A lysine projecting from a helix, with an aspartate and a phenylalanine about one turn away, was the most distinctive residue of the site, placing a positive charge beside both an acidic group and an aromatic surface. It belonged to a heme-degrading domain-containing protein from Alphaproteobacteria, against which mutants of a 125-residue nanobody were compared. All structures and outcomes described here were computed, and none was measured.

The target sequence was: MTPTIETVKAEETALHIPTFHYDFAWKLGSLIRQKAAEQHHPVGIEIRHANDVVFATLLPGATIDNFGWTRRKCAVVHRFHRSSLRVRLEAEAKGYDFNAKFGLPVADYVASGGGFPLILREGTLVGSVAVSGLPDVQDHALIVESLRELLGN

The starting nanobody was: QVQLVESGGGLVQPGGSLRLSCAASGFPFFKILMNWVRQPPGKGLEWVSDIAYSGSLTTYADSVEGRFTIIRDNDKKMVYLQMTSLKTEDTAVYYCARGFVPRDSEEIEKLLAYEGQGTQVTVSS

Modelled complex:
């Protein structure tokens, strides 16, 4: 299923979380890792509470470079309060270069799917989760599928 | 309409075994983390165990690890809790629950409110 801006916006709203604890971060990260490992995907996974890392792992075949990508995807999430896939799709729909338009260094921000906001149901952004190592739509889907399972939606 | 029906509770002596069942309907069971939680007499709710959809990722509260096993049958939409080496401290009403269950008793009550009746386990000489 090809994501659109509208489907990604709906995902973001539907996947607001009821609470954030470090046990939640552990279960989310572990579930993402399990799904990636079943498919032998060489990904890096990162979860942040605010801007601090509280979960990080690399699956076999991934490298430290994957953490450069997850960091930059999380930076987009924290700046825009949106998934990094949605930010990419919006830039493409309006025909602008993301980094140039917002004056954001490529070394620190990447508009590529695989970063997702952790937003409480009352609307507070408490952190982020990112995956790197697959085509960006697949990185994004891995997060969404894991959140859906964890939230019982 | 979401329905979770717990069964299999009863009276058992310390050291005994019991297997609880949870029948699920009204939601996409195949894609959801499932849990057991319990409420000891006069105490708040506490999380016991969970199991991912695949069946291969399980976690347990420290108090039950090594004694309890959570199992799911996705074809039958069932979750089980195999309990062994039961202790008097395991006396409680047991509930199954869907999705992430927080550790705080008050938050658990908000999530569990009105989903099932639970099944009573009494461990007594």
């Amino acid at each position: 299923m090809t994501p659109t801006i509208e489907t990604v916006k709906a995902e973001e709203t539907a996947l607001h979380i009821p609470t954030f604890h470090y046990d939640f971060a552990w279960k989310l990260g572990s579930l993402i890792r399990q799904k990636a490992a079943e498919q032998h995907h060489p990904v890096g996974i990162e979860i942040r509470h605010a801007n601090d890392v509280v979960f990080a792992t690399l699956l076999p075949g991934a490298t430290i470079d994957n953490f450069g990508w997850t960091r930059r995807k999380c930076a987009v999430v924290h700046r825009f309060h949106r998934s990094s896939l949605r930010v990419r799709l919006e830039a493409e729909a309006k025909g602008y270069d993301f980094n140039a338009k917002f004056g954001l260094p490529v070394a620190d921000y990447v508009a590529s799917g695989g970063g997702f906001p952790l937003i409480l149901r009352e609307g507070t952004l408490v952190g982020s989760v990112a995956v790197s190592g697959l085509p960006d739509v697949q990185d994004h889907a891995l997060i969404v599928e894991s959140l859906r399972e964890l939230l019982g939606n | 309409q979401v329905q979770l029906v717990e069964s299999g509770g009863g009276l058992v002596q310390p050291g005994g075994s019991l297997r609880l069942s949870c029948a699920a309907s009204g939601f996409p069971f195949f894609k959801i983390l499932m849990n057991w939680v319990r409420q000891p007499p006069g105490k708040g709710l506490e999380w016991v165990s969970d199991i991912a959809y695949s069946g291969s990722l399980t976690t347990y509260a420290d108090s039950v690890e090594g004694r309890f096993t959570i199992i799911r049958d996705n074809d039958k939409k069932m979750v089980y809790l195999q309990m062994t080496s039961l202790k008097t401290e395991d006396t409680a009403v047991y509930y199954c629950a869907r999705g992430f269950v927080p550790r705080d008793s008050e938050e658990i009550e908000k999530l569990l409110a009105y989903e099932g009746q639970g099944t009573q386990v009494t461990v007594s000489s």

Residues were numbered sequentially along each chain, without an antibody numbering scheme. The lysine, target K27, formed a salt bridge with binder D50 and a hydrogen bond with binder T59. Binder S54 and S56 hydrogen-bonded to target Q34, and binder R103 paired with target D23. Binder L33, F100 and R98 bonded to the target's C-terminal backbone at E149, L150 and G152, respectively. Each mutant was made from, and judged against, the best design so far, termed the incumbent.

For the binder carrying F100Y, predicted association was favored over that of the starting design. The phenylalanine had rested against target D23, F24, K27 and L150. Tyrosine kept a ring in this site and the backbone bond to L150, while reaching target T19 and hydrogen-bonding to D23. Its hydroxyl plausibly suited the polar rim of the patch. Binder E107 and L111 also gained contact with target T19, and binder L33 with target L150. The replacement was carried forward.

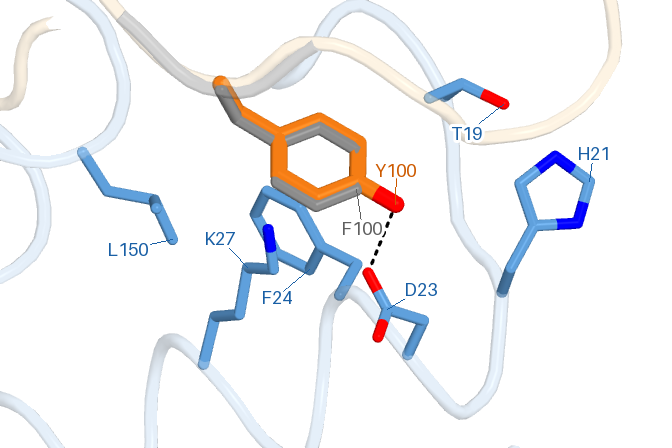
F100Y among target T19, H21, D23, F24, K27 and L150, with the old side chain in gray, the new one in orange and target residues in blue. Only one of the repeated predictions is pictured each time, with dashes for its possible hydrogen bonds; the description keeps to bonds found in a majority of the models.

With F30S, modelled binding improved relative to the incumbent. Neither side chain touched the target consistently, so direct contacts did not explain the gain. Elsewhere, binder Y53 acquired contacts with target K35 and E38, and binder L33 exchanged its packing against target L150 for a further hydrogen bond to E149, perhaps because the loops settled differently. S30 was retained alongside Y100.

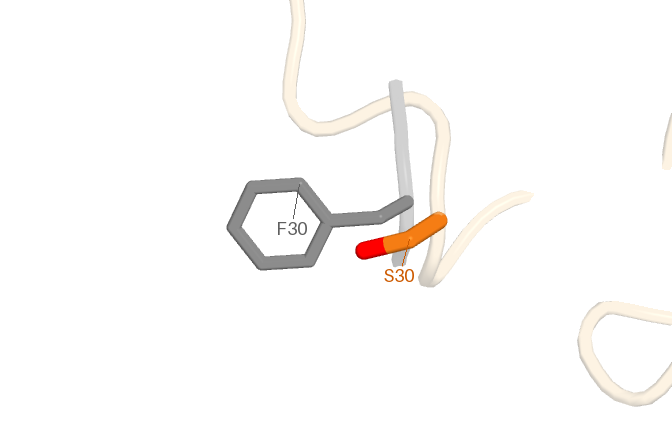
F30S, with no target residue near enough to be drawn.

The G99H mutant was predicted to bind far worse. Glycine had only grazed target E149 through G152, and with histidine the binder could not be placed reliably. Lying between two binder residues that held the target's backbone, this position probably lacked room for a ring or needed glycine's conformational freedom.

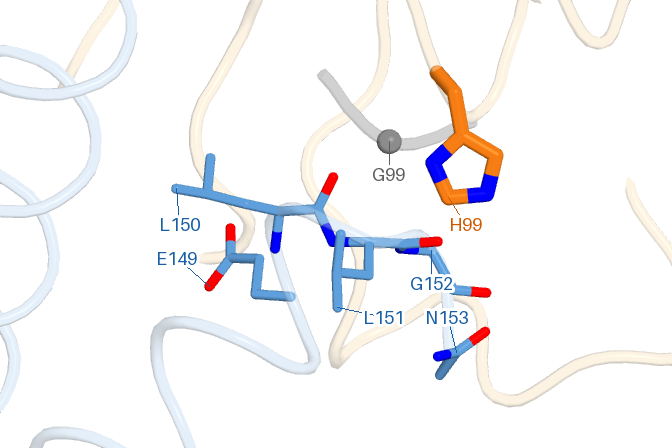
G99H laid onto the incumbent's pose, beside target E149 through N153.

The L57E replacement severely compromised predicted affinity. Leucine had lain against target S30 and Q34, whereas the glutamate mutant yielded no dependable complex. A likely cost was the partial burial of a carboxylate with no positive partner.

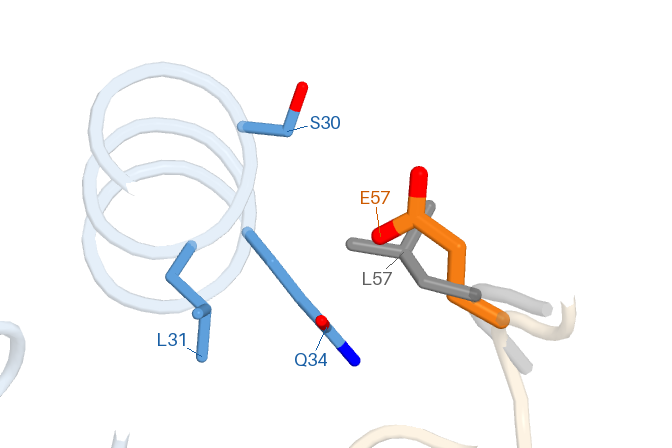
L57E with target S30, L31 and Q34.

The computed verdict on Y100K was much poorer binding. Tyrosine had covered target T19, D23, F24, K27 and L150, but no convincing arrangement emerged for lysine. Although lysine could in principle pair with D23, it offered no flat packing surface and would bring a like charge toward K27.

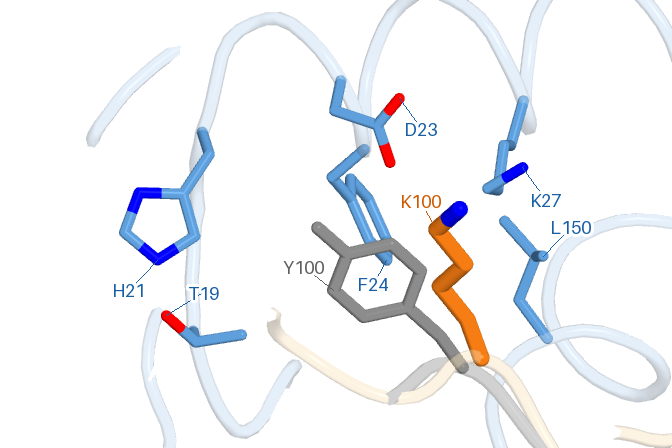
Y100K superimposed on the incumbent's pose, with target T19, H21, D23, F24, K27 and L150.

For the binder carrying R98F, modelled association was strongly disfavored. Arginine had hydrogen-bonded to the backbone of target G152; phenylalanine merely leaned on that residue, and binder I32 lost contact with target N153. Nonpolar contact apparently could not substitute for a hydrogen-bond donor.

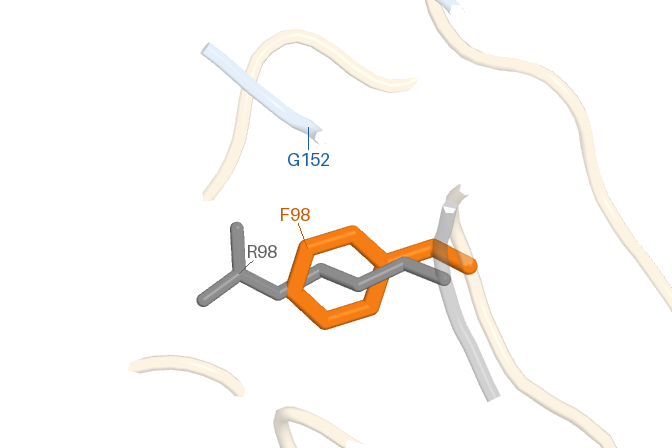
R98F beside target G152.

With R98A, predicted binding deteriorated sharply. Alanine gave up the bond to target G152 and made no stable contact, while binder I32 parted from target N153 and binder L33 lost part of its hold on target E149. That both a large and a small replacement fared badly suggested that arginine's guanidinium group mattered more than its bulk.

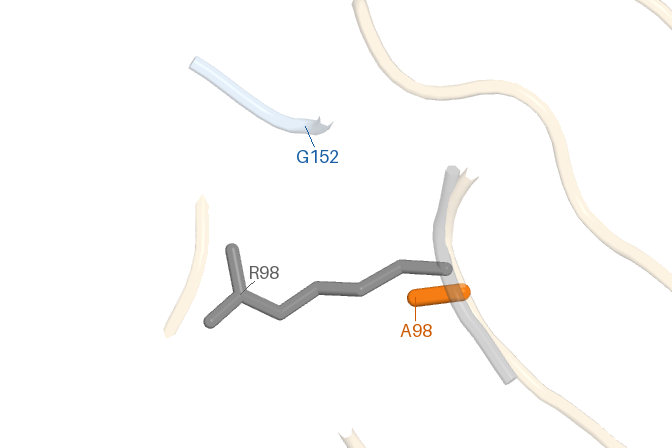
R98A beside target G152.

The E107L mutant was expected to bind worse than the incumbent. Glutamate had hydrogen-bonded to target T19 and H21 and lain against the histidine, whereas leucine scarcely reached either. These polar loop residues seemed to call for a partner able to accept hydrogen bonds.

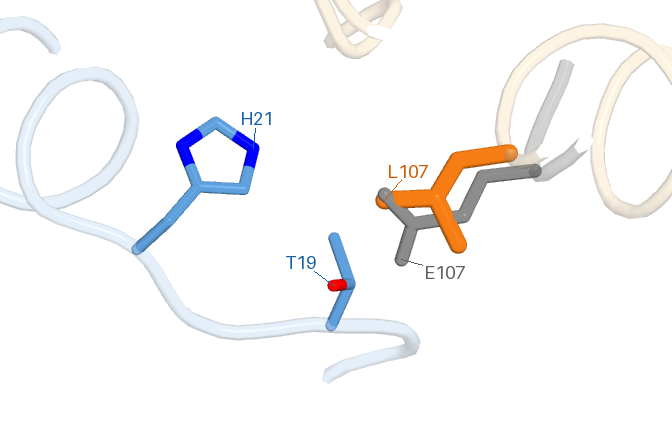
E107L with target T19 and H21.

The L57I replacement reduced computed affinity. Isoleucine preserved leucine's contact with target Q34 but not with S30, and binder L33 lost a hydrogen bond to target E149. Because the two side chains are isomers, the result pointed to shape, with branching next to the backbone perhaps fitting the helix less well.

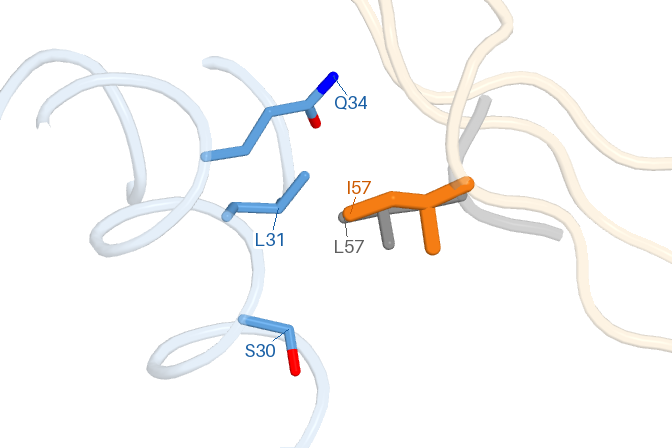
L57I with target S30, L31 and Q34.

For L57N, the prediction came down to much poorer binding. Asparagine, though similar to leucine in outline, only brushed target S30 and Q34, where leucine had packed. Together with the glutamate result, this suggested that the position needed nonpolar character, even though the target residues it faced were polar.

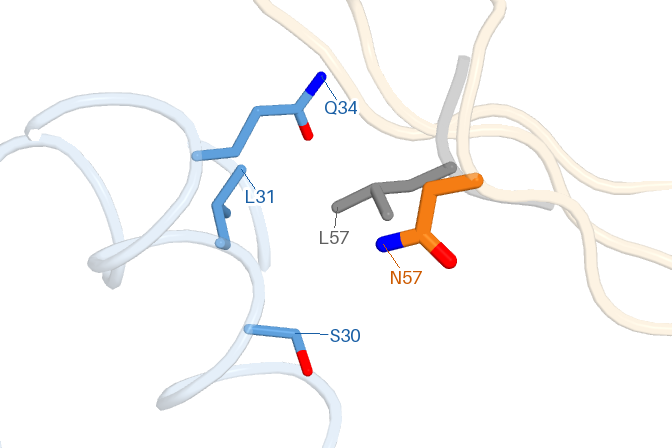
L57N with target S30, L31 and Q34.

For the binder carrying Y53S, predicted association was favored over that of the incumbent. Tyrosine had spread across target Q34, K35, E38 and E149 and hydrogen-bonded to E38. Serine relinquished those contacts, kept the backbone hydrogen bond to E149 and added one from its side chain to the same glutamate. A short, well-placed hydroxyl may have been worth more than a ring shielding charged groups from water. S53 joined S30 and Y100 in the incumbent.

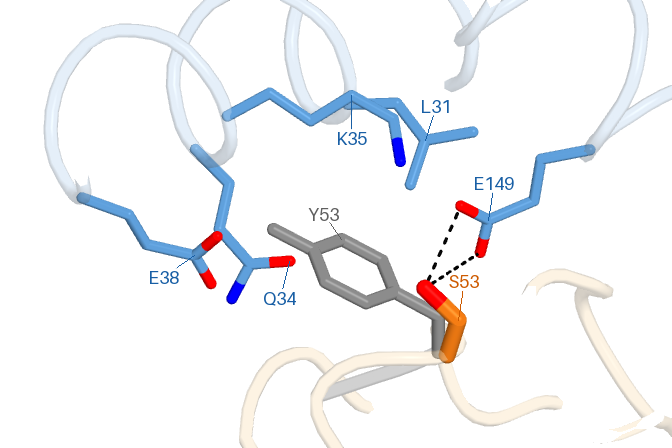
Y53S among target L31, Q34, K35, E38 and E149.

With L33K, modelled binding deteriorated greatly. Leucine had shared a backbone-to-backbone hydrogen bond with target E149, and the lysine mutant had no trustworthy placement. That bond required no particular side chain, so the penalty may instead have come from introducing positive charge near target K27, L31 and L150.

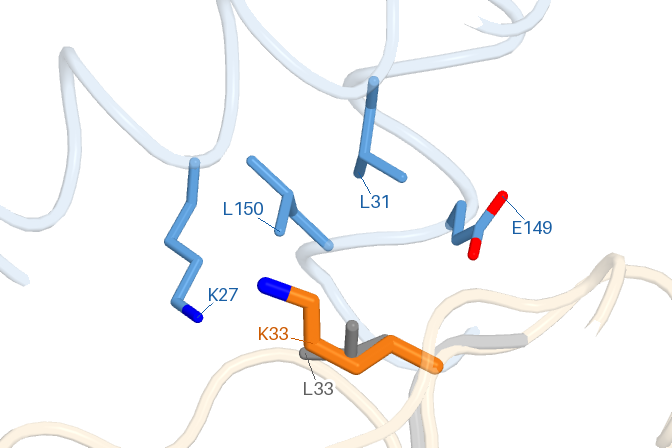
L33K laid onto the incumbent's pose, with target K27, L31, E149 and L150.

The L33R mutant was predicted to bind far worse. Arginine lay against target L150, but the backbone bond to target E149 disappeared, as did the bond from binder T59 to target K27 and the packing of binder Y100 on target D23. New packing by binder S53 and R103 did not compensate. Both basic replacements were thus consistent with a site intolerant of long, positive side chains.

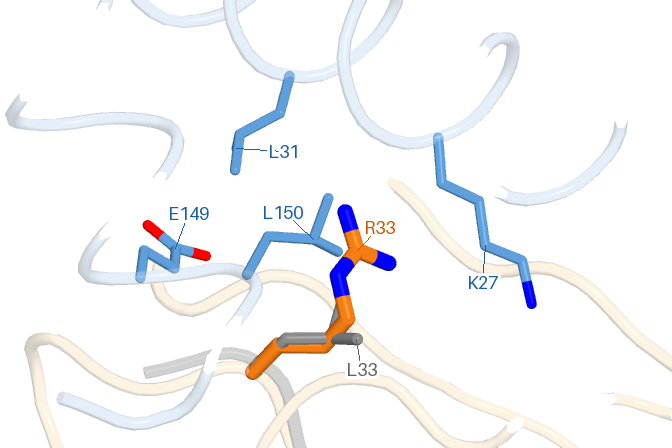
L33R with target K27, L31, E149 and L150.

The D50R replacement badly compromised expected affinity. Aspartate had formed the salt bridge to target K27, and with arginine the binding geometry became uncertain. Reversing the charge presumably turned an attraction into a repulsion.

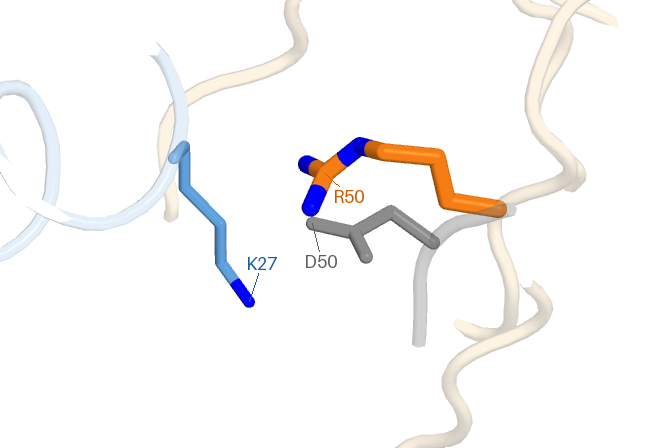
D50R beside target K27.

The computed result for L57G was poorer binding. Glycine lost leucine's packing against target S30 and Q34, barely meeting the latter, while binder Y100 shifted its contacts from target T19 toward H21 and binder E107 stopped packing on that histidine. The penalty was smaller than for glutamate or asparagine, suggesting that an empty space cost less here than a poorly accommodated polar group.

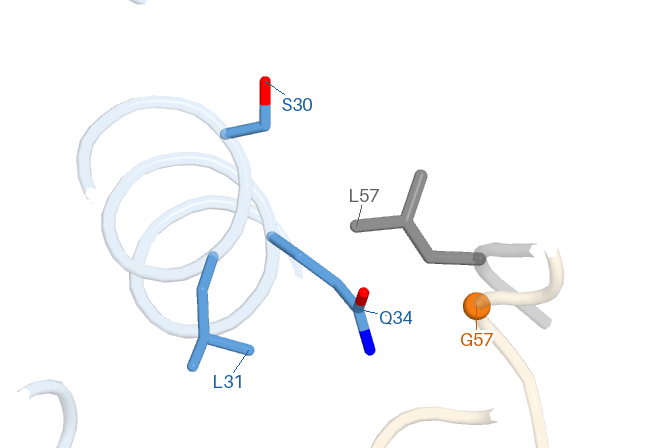
L57G with target S30, L31 and Q34.

For the binder carrying S54V, predicted association was about on par with that of the incumbent. Serine's hydrogen bond to target Q34 gave way to packing against Q34 and E38, and binder L57 lost its own contact with Q34. Gains and losses appeared to cancel, and S54 was kept.

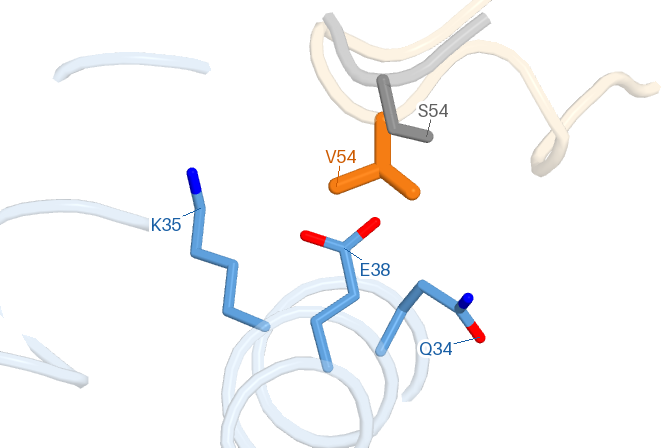
S54V with target Q34, K35 and E38.

With I32L, modelled binding deteriorated. Isoleucine had touched target G152 and N153, whereas leucine touched E149 and G152, and binder Y100 no longer packed against target D23. Isoleucine's shape may have been better suited to holding the very end of the target chain.

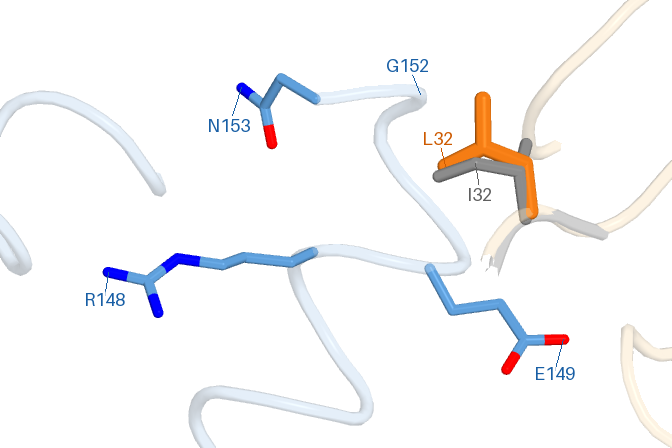
I32L with target R148, E149, G152 and N153.

The I32N mutant was expected to bind worse. Asparagine retained contact with target G152 alone, while binder L57 and Y100 lost packing against target Q34 and D23, respectively. Both replacements at this position surrendered target N153, which implicated that contact more than polarity as such.

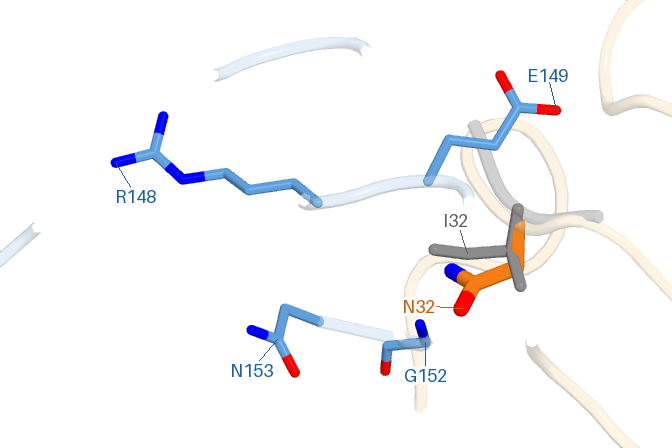
I32N with target R148, E149, G152 and N153.

The best design overall carried F30S, Y53S and F100Y. It was predicted to bind far better than the starting nanobody, and its interface was modelled with confidence.

Its sequence was: QVQLVESGGGLVQPGGSLRLSCAASGFPFSKILMNWVRQPPGKGLEWVSDIASSGSLTTYADSVEGRFTIIRDNDKKMVYLQMTSLKTEDTAVYYCARGYVPRDSEEIEKLLAYEGQGTQVTVSS

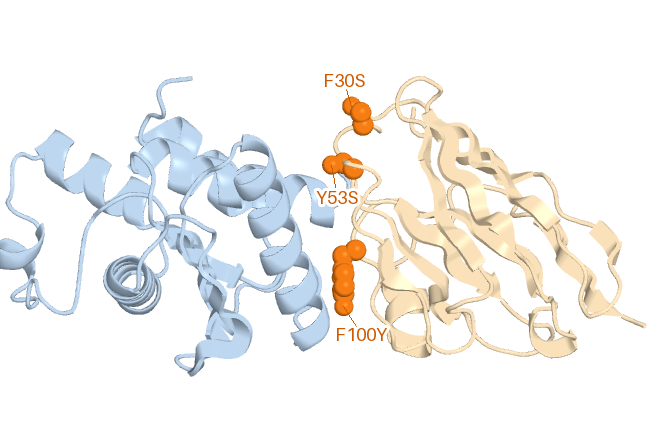
The final complex, with the target in pale blue, the binder in pale orange and the side chains that differ from the start as orange spheres.

Taken together, the predictions favored a binder that held both the helix bearing target K27 and the target's C-terminal residues. Binder Y100 bridged the two with a hydroxyl-bearing ring, and an acidic side chain at binder position 50 answered the lysine. Along that helix, leucine was preferred at binder position 57, while position 54 accepted serine or valine. The C-terminal stretch was best served by the binder's hydrogen-bonding R98, small polar S53, nonpolar I32 and L33, and glycine at position 99. Glutamate at binder position 107 suited target T19 and H21, and serine was preferred to phenylalanine at binder position 30 despite making no steady contact. In the binder, the predictions weighed most heavily against positive charge at positions 33, 50 and 100, a bulky ring at 99, acidic or amide side chains at 57, and loss of the arginine at 98.